The target is polyhydroxyalkanoic acid synthase from Microvenator marinus, and the sequence shown may be just one domain of it.

Target sequence: MMPETIEIRYANGLLRAKLRPSKRTTFKEGVLNMKHVIKHDLNIDLARKAMKKAFEMYVAKFEKYNPTANWTSENQVKIGFEAKGVKIQGDVDLRPNEIEVDMSVPFLLKPFQGKAIDVVDKEIKEWIGKAKNGELDDVEA

The binder is a 75-residue minibinder with two helices, starting from this sequence: PSEKERARIELKRLEKLERKYDAAIEELERQMDEAEEAGDDEEYERLKKMNYAVAKKNLYPSIQEILALFIILRN

In silico complex, binder last:
Amino acid sequence: MMPETIEIRYANGLLRAKLRPSKRTTFKEGVLNMKHVIKHDLNIDLARKAMKKAFEMYVAKFEKYNPTANWTSENQVKIGFEAKGVKIQGDVDLRPNEIEVDMSVPFLLKPFQGKAIDVVDKEIKEWIGKAKNGELDDVEA
Amino acid sequence: PSEKERARIELKRLEKLERKYDAAIEELERQMDEAEEAGDDEEYERLKKMNYAVAKKNLYPSIQEILALFIILRN
């Protein structure tokens, strides 16, 4: 029974490491869905290039918040990040004349809803502007 | 001051506040470990409520940091 004992002890060590959080608090809240649509007049291939550049930059510059951007199709990307153990997830859908953002955040963050929508709106409009002006390759990391 | 400079000042303030709350949470978690080892369920639950309250206060500055970073990093 030495193999089972060894595996149990090793597994317990891994479980302890995984279950030893830096924070014990779990925010058990309902989810607030925030949907926002931004119109654009870009060619869809250019819109896609703009959004790929944007997410590349944000993933590089927002490292503290464990950012992710995973393209689930040619025109759909799942974004995620977290602050203090709270995960925020979003879906971005690129369409011929609009970009739709659908964010799922804990209800605890409702006071930030307006500011979050304003930031998303302004950032996407800035990147649409960069695409229109031929400035996508000018963005430095 | 410019919008970016105000955001940088705000970010520094928020980071300082975050460190203060992180330290308070760490101390509360240490006390919760002691209560758990002593089998003191009442003290553990009291500390858990305090920890939740401090963690909630700490969450908002972290979100505000993200919002400030968007302003600072905008070209």
């Amino acid at each position: 029974m030495m193999p089972e004992t060894i595996e149990i002890r090793y597994a317990n060590g891994l479980l302890r490491a995984k279950l030893r959080p830096s924070k014990r608090t779990t925010f058990k809240e309902g989810v607030l869905n925030m949907k926002h649509v931004i119109k654009h007049d870009l060619n869809i291939d250019l819109a896609r290039k703009a959004m790929k550049k944007a997410f590349e930059m944000y993933v590089a510059k927002f490292e503290k918040y464990n950012p992710t951007a995973n393209w689930t199709s040619e025109n759909q990307v799942k974004i995620g990040f977290e602050a203090k153990g709270v995960k925020i997830q979003g879906d971005v859908d690129l369409r011929p004349n609009e970009i739709e953002v659908d964010m799922s955040v804990p209800f605890l963050l409702k006071p930030f809803q307006g500011k979050a929508i304003d930031v998303v709106d302004k950032e996407i409009k800035e990147w649409i502007g960069k695409a229109k002006n031929g400035e996508l390759d000018d963005v430095e990391a | 001051p410019s919008e970016k400079e105000r955001a940088r000042i705000e970010l520094k303030r928020l980071e300082k506040l975050e460190r203060k709350y992180d330290a308070a949470i760490e101390e509360l978690e240490r006390q919760m470990d002691e209560a758990e080892e002593a089998g003191d369920d009442e003290e553990y639950e009291r500390l858990k409520k305090m920890n939740y309250a401090v963690a909630k206060k700490n969450l908002y500055p972290s979100i505000q940091e993200i919002l400030a970073l968007f302003i600072i990093l905008r070209n």

The site on the target combines a hydrophobic surface, including F27, F62, F81, V86, L108, L109, F112 and V119, with charged residues such as K64, K84 and E123. The binder's second helix supplies most of the contacts, while its first helix offers acidic side chains to the target's lysines. Every structure and outcome here is a computed prediction, and none has been measured.

## Candidate 1: D22A

With D22A, the design scores far below the start. The aspartate, in the binder's first helix, forms a salt bridge with target K84, which alanine cannot do. The variant has no reliable placement on the target, so it is unclear whether the missing bridge or some other effect is responsible. The starting design remains the running best.

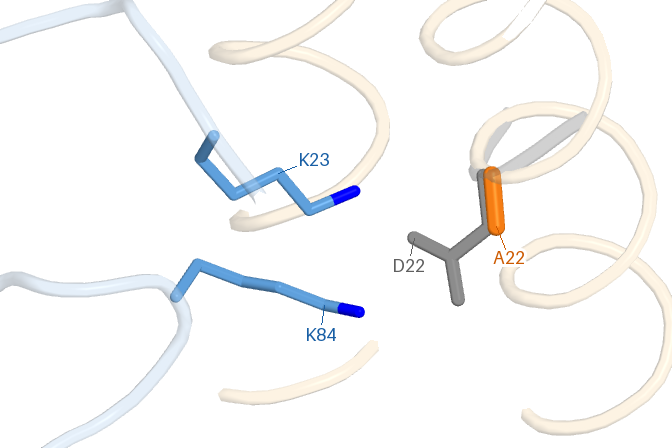
D22A laid onto the earlier pose near target K23 and K84, with the old side chain gray, the new one orange and target residues blue. Dashes in these pictures mark polar contacts in a single prediction; the text goes by what most predictions agree on, which may be fewer bonds.

## Candidate 2: L67F

L67F, in the second helix, is expected to make a stronger binder. Leucine touches only target K115, whereas phenylalanine also reaches F112, A116 and V119. Wider coverage of this mostly nonpolar patch may help here, though one comparison cannot establish the cause. This candidate becomes the running best.

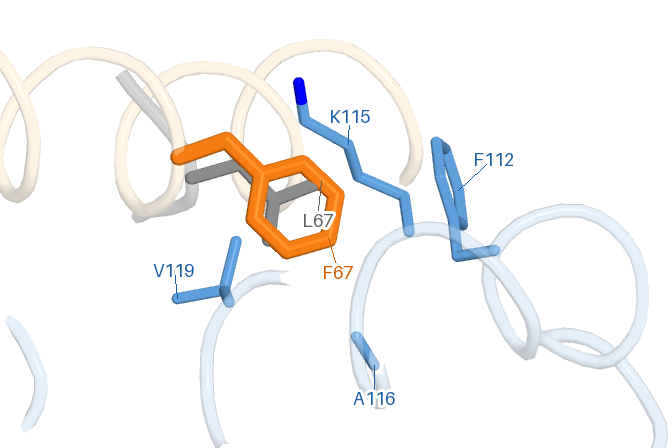
L67F with target F112, K115, A116 and V119.

## Candidate 3: P61T

Predicted binding is improved by P61T. Neither residue keeps a steady contact with the target, but nearby binder L59 gains one with target F27. Proline lacks the backbone NH needed for helical hydrogen bonding, so removing it plausibly lets the second helix settle better against the site. The replacement is carried forward with L67F.

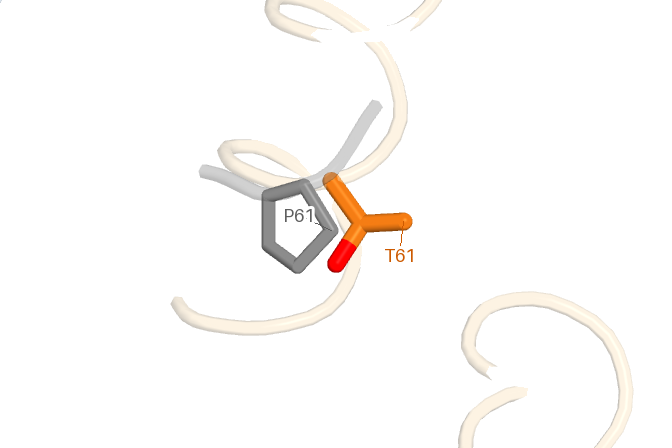
P61T, with no target residue near enough to draw.

## Candidate 4: Y60H

The Y60H candidate ranks far lower than the running best. The binder's tyrosine lies against target L108, L109 and F112 and hydrogen-bonds to the backbone of L108. With histidine the binder shifts, and the new side chain bonds to target Y65 instead. Binder D33 and Y52 also lose their respective contacts with target R20 and T25. A smaller, more polar ring probably suits the hydrophobic patch poorly, and tyrosine stays.

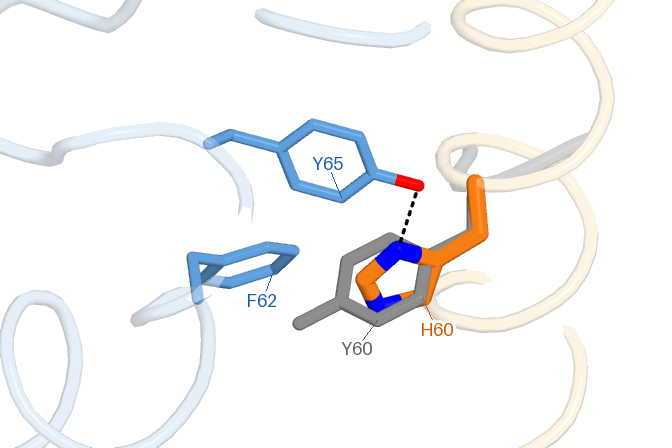
Y60H, with the old binder laid onto the new pose, near target F62 and Y65.

## Candidate 5: N58P/L59K

The double replacement N58P/L59K is expected to give a much weaker binder and is dropped. Beforehand, binder N58 touches target K84, and binder L59 nestles among target F27, A83, V86, L108 and L109. Afterwards, no dependable binding arrangement emerges. Proline may distort the helix, and lysine would bring a charge into nonpolar surroundings, but their effects cannot be separated.

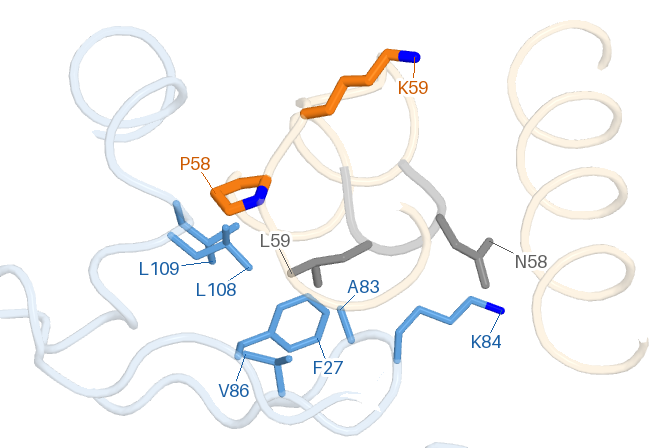
N58P/L59K laid onto the earlier pose, with target F27, A83, K84, V86, L108 and L109.

## Candidate 6: R74P

R74P leaves predicted binding essentially unchanged. In the binder's terminal loop, arginine forms a salt bridge with target E123 and touches E126 and the like-charged K122. Proline trades these for a backbone hydrogen bond to target K61. Binder N75 gains a hydrogen bond to target E126, while binder I66 and L73 lose contact with target F62. The gains and losses may cancel, and arginine is retained.

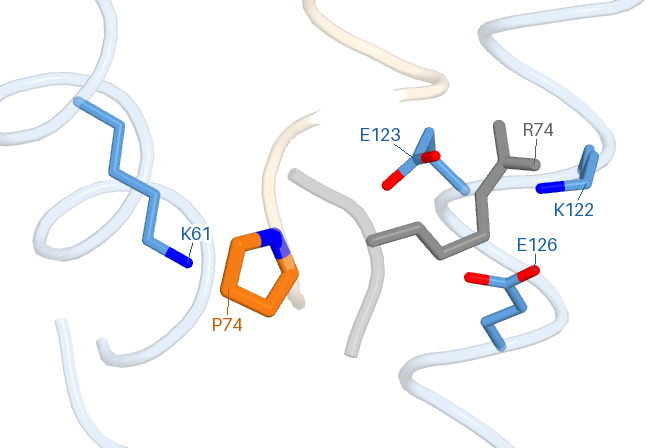
R74P with target K61, K122, E123 and E126.

## Candidate 7: T61V

T61V scores about level with the running best and is not adopted. Like threonine, valine makes no lasting target contact. Elsewhere, binder L59 picks up target K84 and binder I66 loses target F62. The threonine hydroxyl seems dispensable, which supports the idea that the earlier gain comes from removing proline.

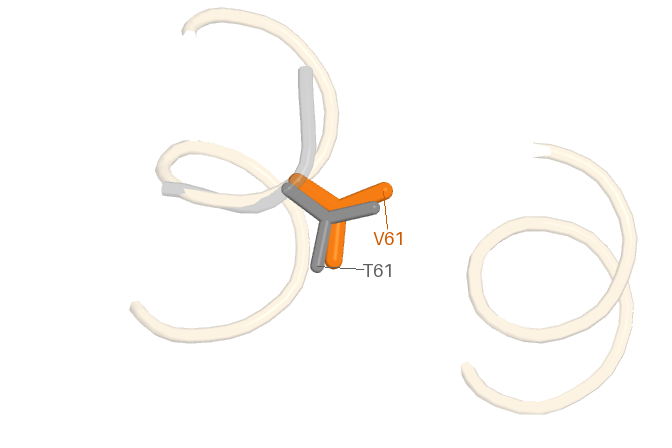
T61V, with no target residue within drawing range.

## Candidate 8: N75D

Predicted binding is reduced by N75D. The binder's last residue only grazes target E126 and K130 as asparagine, but forms a salt bridge with K130 as aspartate. Binder E36 and L59 gain contacts with target R20 and K84 respectively, and binder I66 loses target F62. These changes do not readily explain the decline, so a new salt bridge is no guarantee of progress. Asparagine stays.

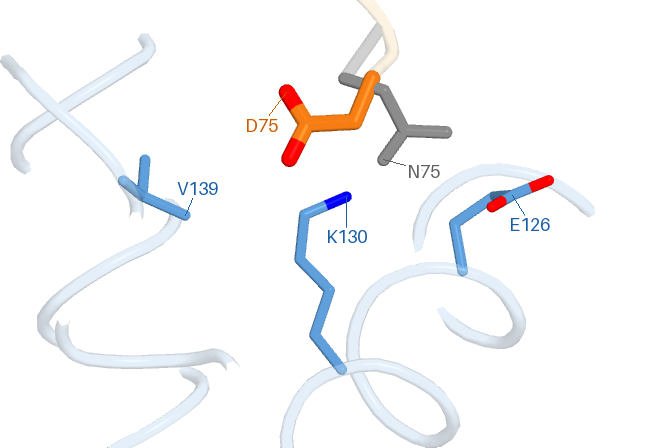
N75D with target E126, K130 and V139.

## Candidate 9: N58H

With N58H, the ranking is about the same, and the running best stands. Histidine rests against target K84 as asparagine does, and binder L59 now touches that lysine too. Binder D22 loses its salt bridge to the same lysine at no evident cost, so that bridge alone may not account for the D22A result.

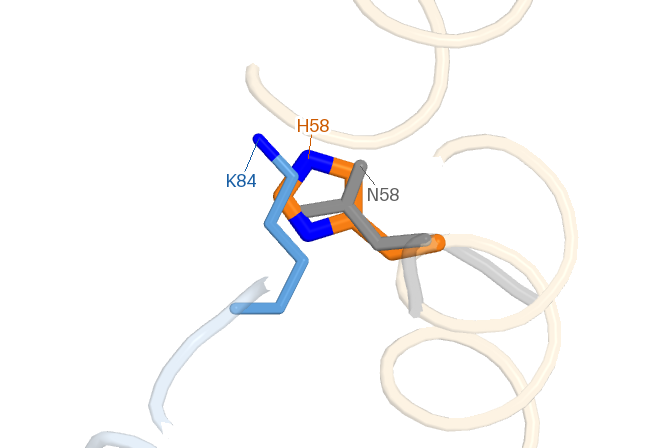
N58H beside target K84.

## Candidate 10: F67L

The reversal F67L scores roughly the same as the running best. Leucine keeps target F112 and K115 but gives up A116 and V119. Binder Y60 gains target P111, and binder D33 loses a salt bridge with target R20. Leucine now reaches target F112, unlike in the starting design, so the larger ring may matter less once the binder's P61 is gone. Phenylalanine is still carried forward.

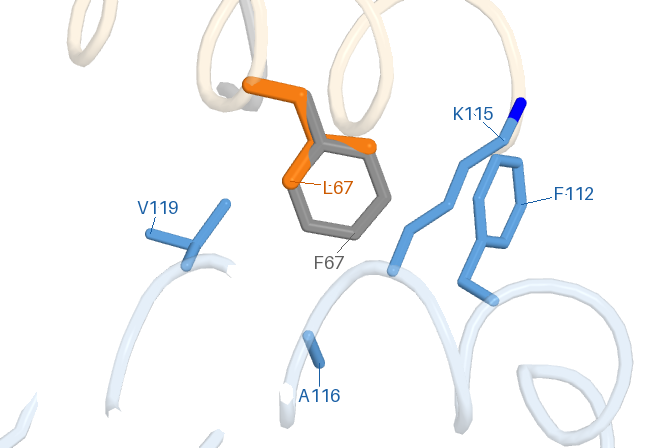
F67L with target F112, K115, A116 and V119.

## Candidate 11: Y60W/I66N

Predicted binding is greatly reduced by Y60W/I66N. The binder shifts, and tryptophan meets target F112, K115 and A116, abandoning tyrosine's contacts with L108 and L109. Binder I66 touches target F62, Y65 and F81, but asparagine keeps only Y65, adding a backbone hydrogen bond. Binder I63, Q64 and F67 all lose target F112, although new contacts appear elsewhere. Extra bulk at binder position 60, polarity at 66, or both could be responsible, and neither replacement is kept.

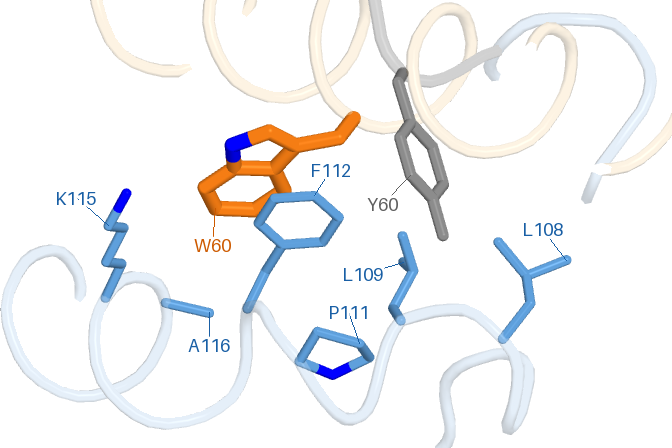
Y60W with target L108, L109, P111, F112, K115 and A116.

## Candidate 12: S62D

The S62D candidate ranks alongside the running best. Serine, in the second helix, touches only target K84, while aspartate adds contacts with target Y65 and A83 and a salt bridge with K64. The cost of stripping water from a charged group may offset these additions. Serine remains.

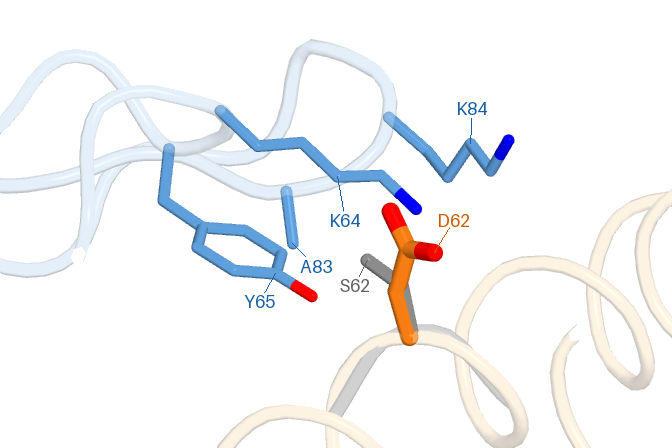
S62D with target K64, Y65, A83 and K84.

## Candidate 13: E10R/L73Y

E10R/L73Y scores above the running best and takes its place. Position 10, in the binder's first helix, has no steady target contact before or after. At the end of the second helix, tyrosine lies against target K61 and F62 as leucine does, while binder I66 loses target F62. The ring may fit those neighbors better, or arginine may help through the binder's overall charge, but neither replacement is tested alone.

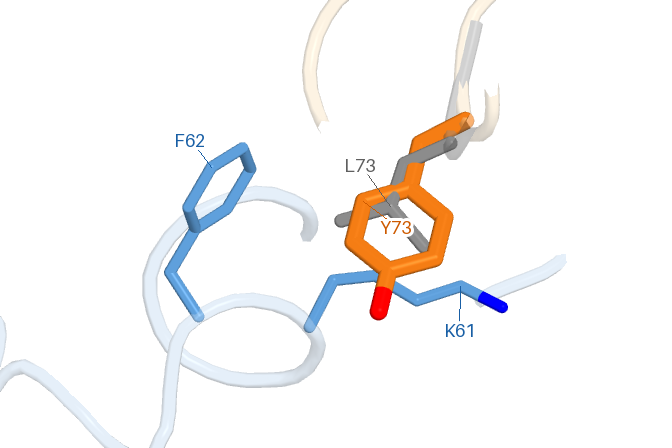
L73Y with target K61 and F62.

## Candidate 14: Y44H

Y44H makes no appreciable difference to predicted binding. The tyrosine, in the second helix, only brushes target R20, and histidine has no consistent partner. This position appears peripheral to the interface, and the running best is unchanged.

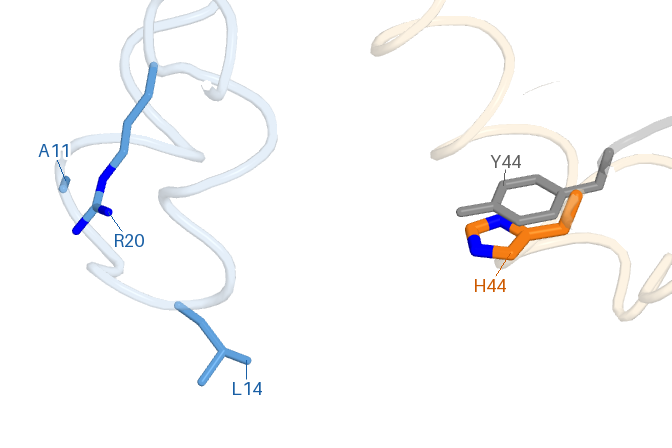
Y44H with target A11, L14 and R20.

## Candidate 15: D33Q/Y60F

The pair D33Q/Y60F scores about even with the running best and is not carried forward. Binder position 33 has no steady target contact in either design. At binder position 60, phenylalanine keeps target L109 and F112 but loses the contact and hydrogen bond with L108. Taken with Y60H, this suggests that a hydrophobic ring matters more than the hydroxyl, although compensation by D33Q cannot be excluded.

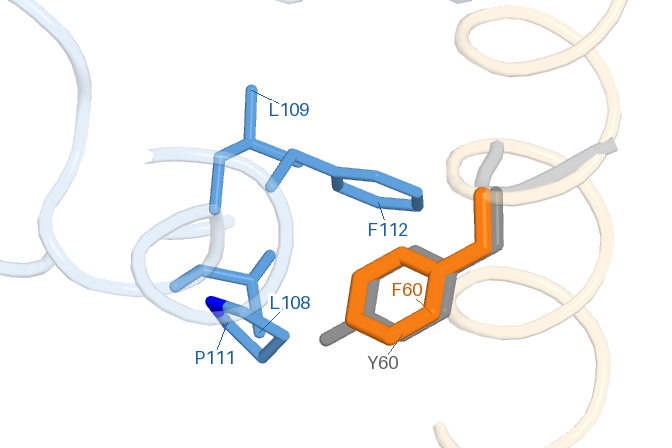
Y60F with target L108, L109, P111 and F112.

## Candidate 16: A55V

Predicted binding is about the same with A55V. Alanine, in the second helix, sits against target T25 and F27, whereas the larger valine holds neither steadily. Those contacts probably contribute little, and alanine stays.

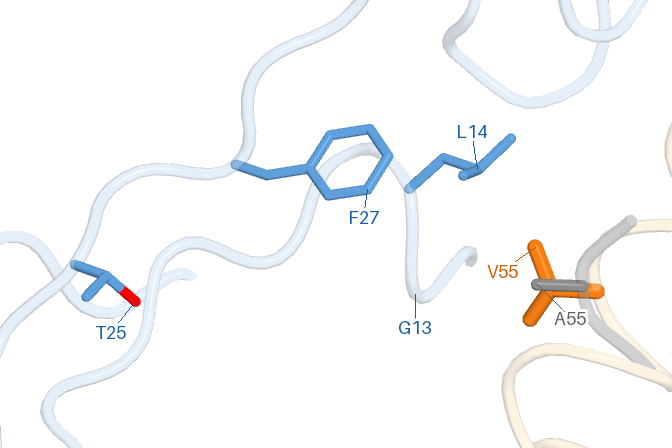
A55V with target G13, L14, T25 and F27.

## Candidate 17: S62F

S62F is expected to give a weaker binder. Phenylalanine keeps serine's contact with target K84 and adds Y65, F81 and A83. Among other adjustments, binder L59 trades target A83 for K84, and binder E15 gains a salt bridge with target K64. Since the smaller aspartate is tolerated here, the ring may be crowding its neighbors despite the added contacts. The replacement is dropped.

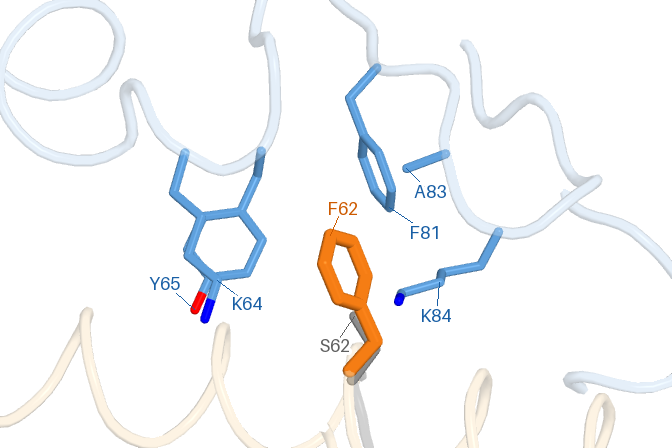
S62F with target K64, Y65, F81, A83 and K84.

## The final design

The overall best is candidate 13, which carries E10R/P61T/L67F/L73Y. It ranks far higher than the start, and its interface is predicted with confidence.

Final sequence: PSEKERARIRLKRLEKLERKYDAAIEELERQMDEAEEAGDDEEYERLKKMNYAVAKKNLYTSIQEIFALFIIYRN

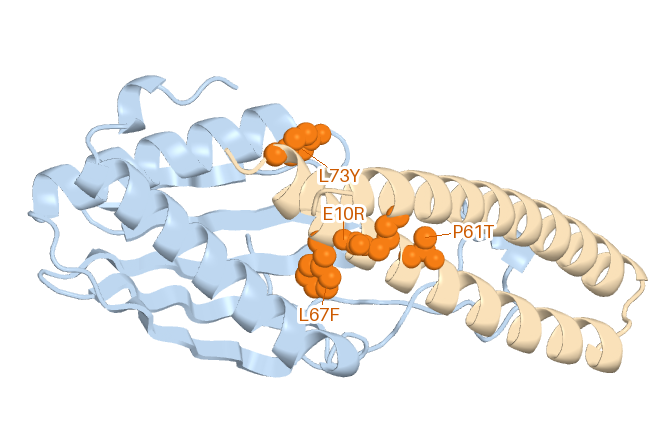
The whole final complex, with the target pale blue, the binder pale orange and side chains that differ from the start as orange spheres.

## What this target wants from a binder

The predictions favor a helix with a continuous hydrophobic face. Binder L59, Y60, I63 and F67 together cover the target patch around L108, L109 and F112, while binder I66, L69, F70 and Y73 cover the target's aromatic Y58, F62, Y65 and F81. On the binder, position 60 suits tyrosine and apparently phenylalanine, and 67 accepts phenylalanine or, with P61 replaced, leucine. Positions 59 and 66 are best left nonpolar, and Y73 is favored together with R10, though all of that evidence comes from paired replacements. Position 61 does equally well with threonine or valine.

Around this face, the favored design keeps acidic binder residues E18, D22 and E65 toward target K64 and K84. The predictions argue against alanine at binder position 22, histidine at 60, proline within the contact helix, a bulky ring at 62 and aspartate at 75. Overall, they favor preserving the hydrophobic fit and a regular helix over simply adding contacts or salt bridges.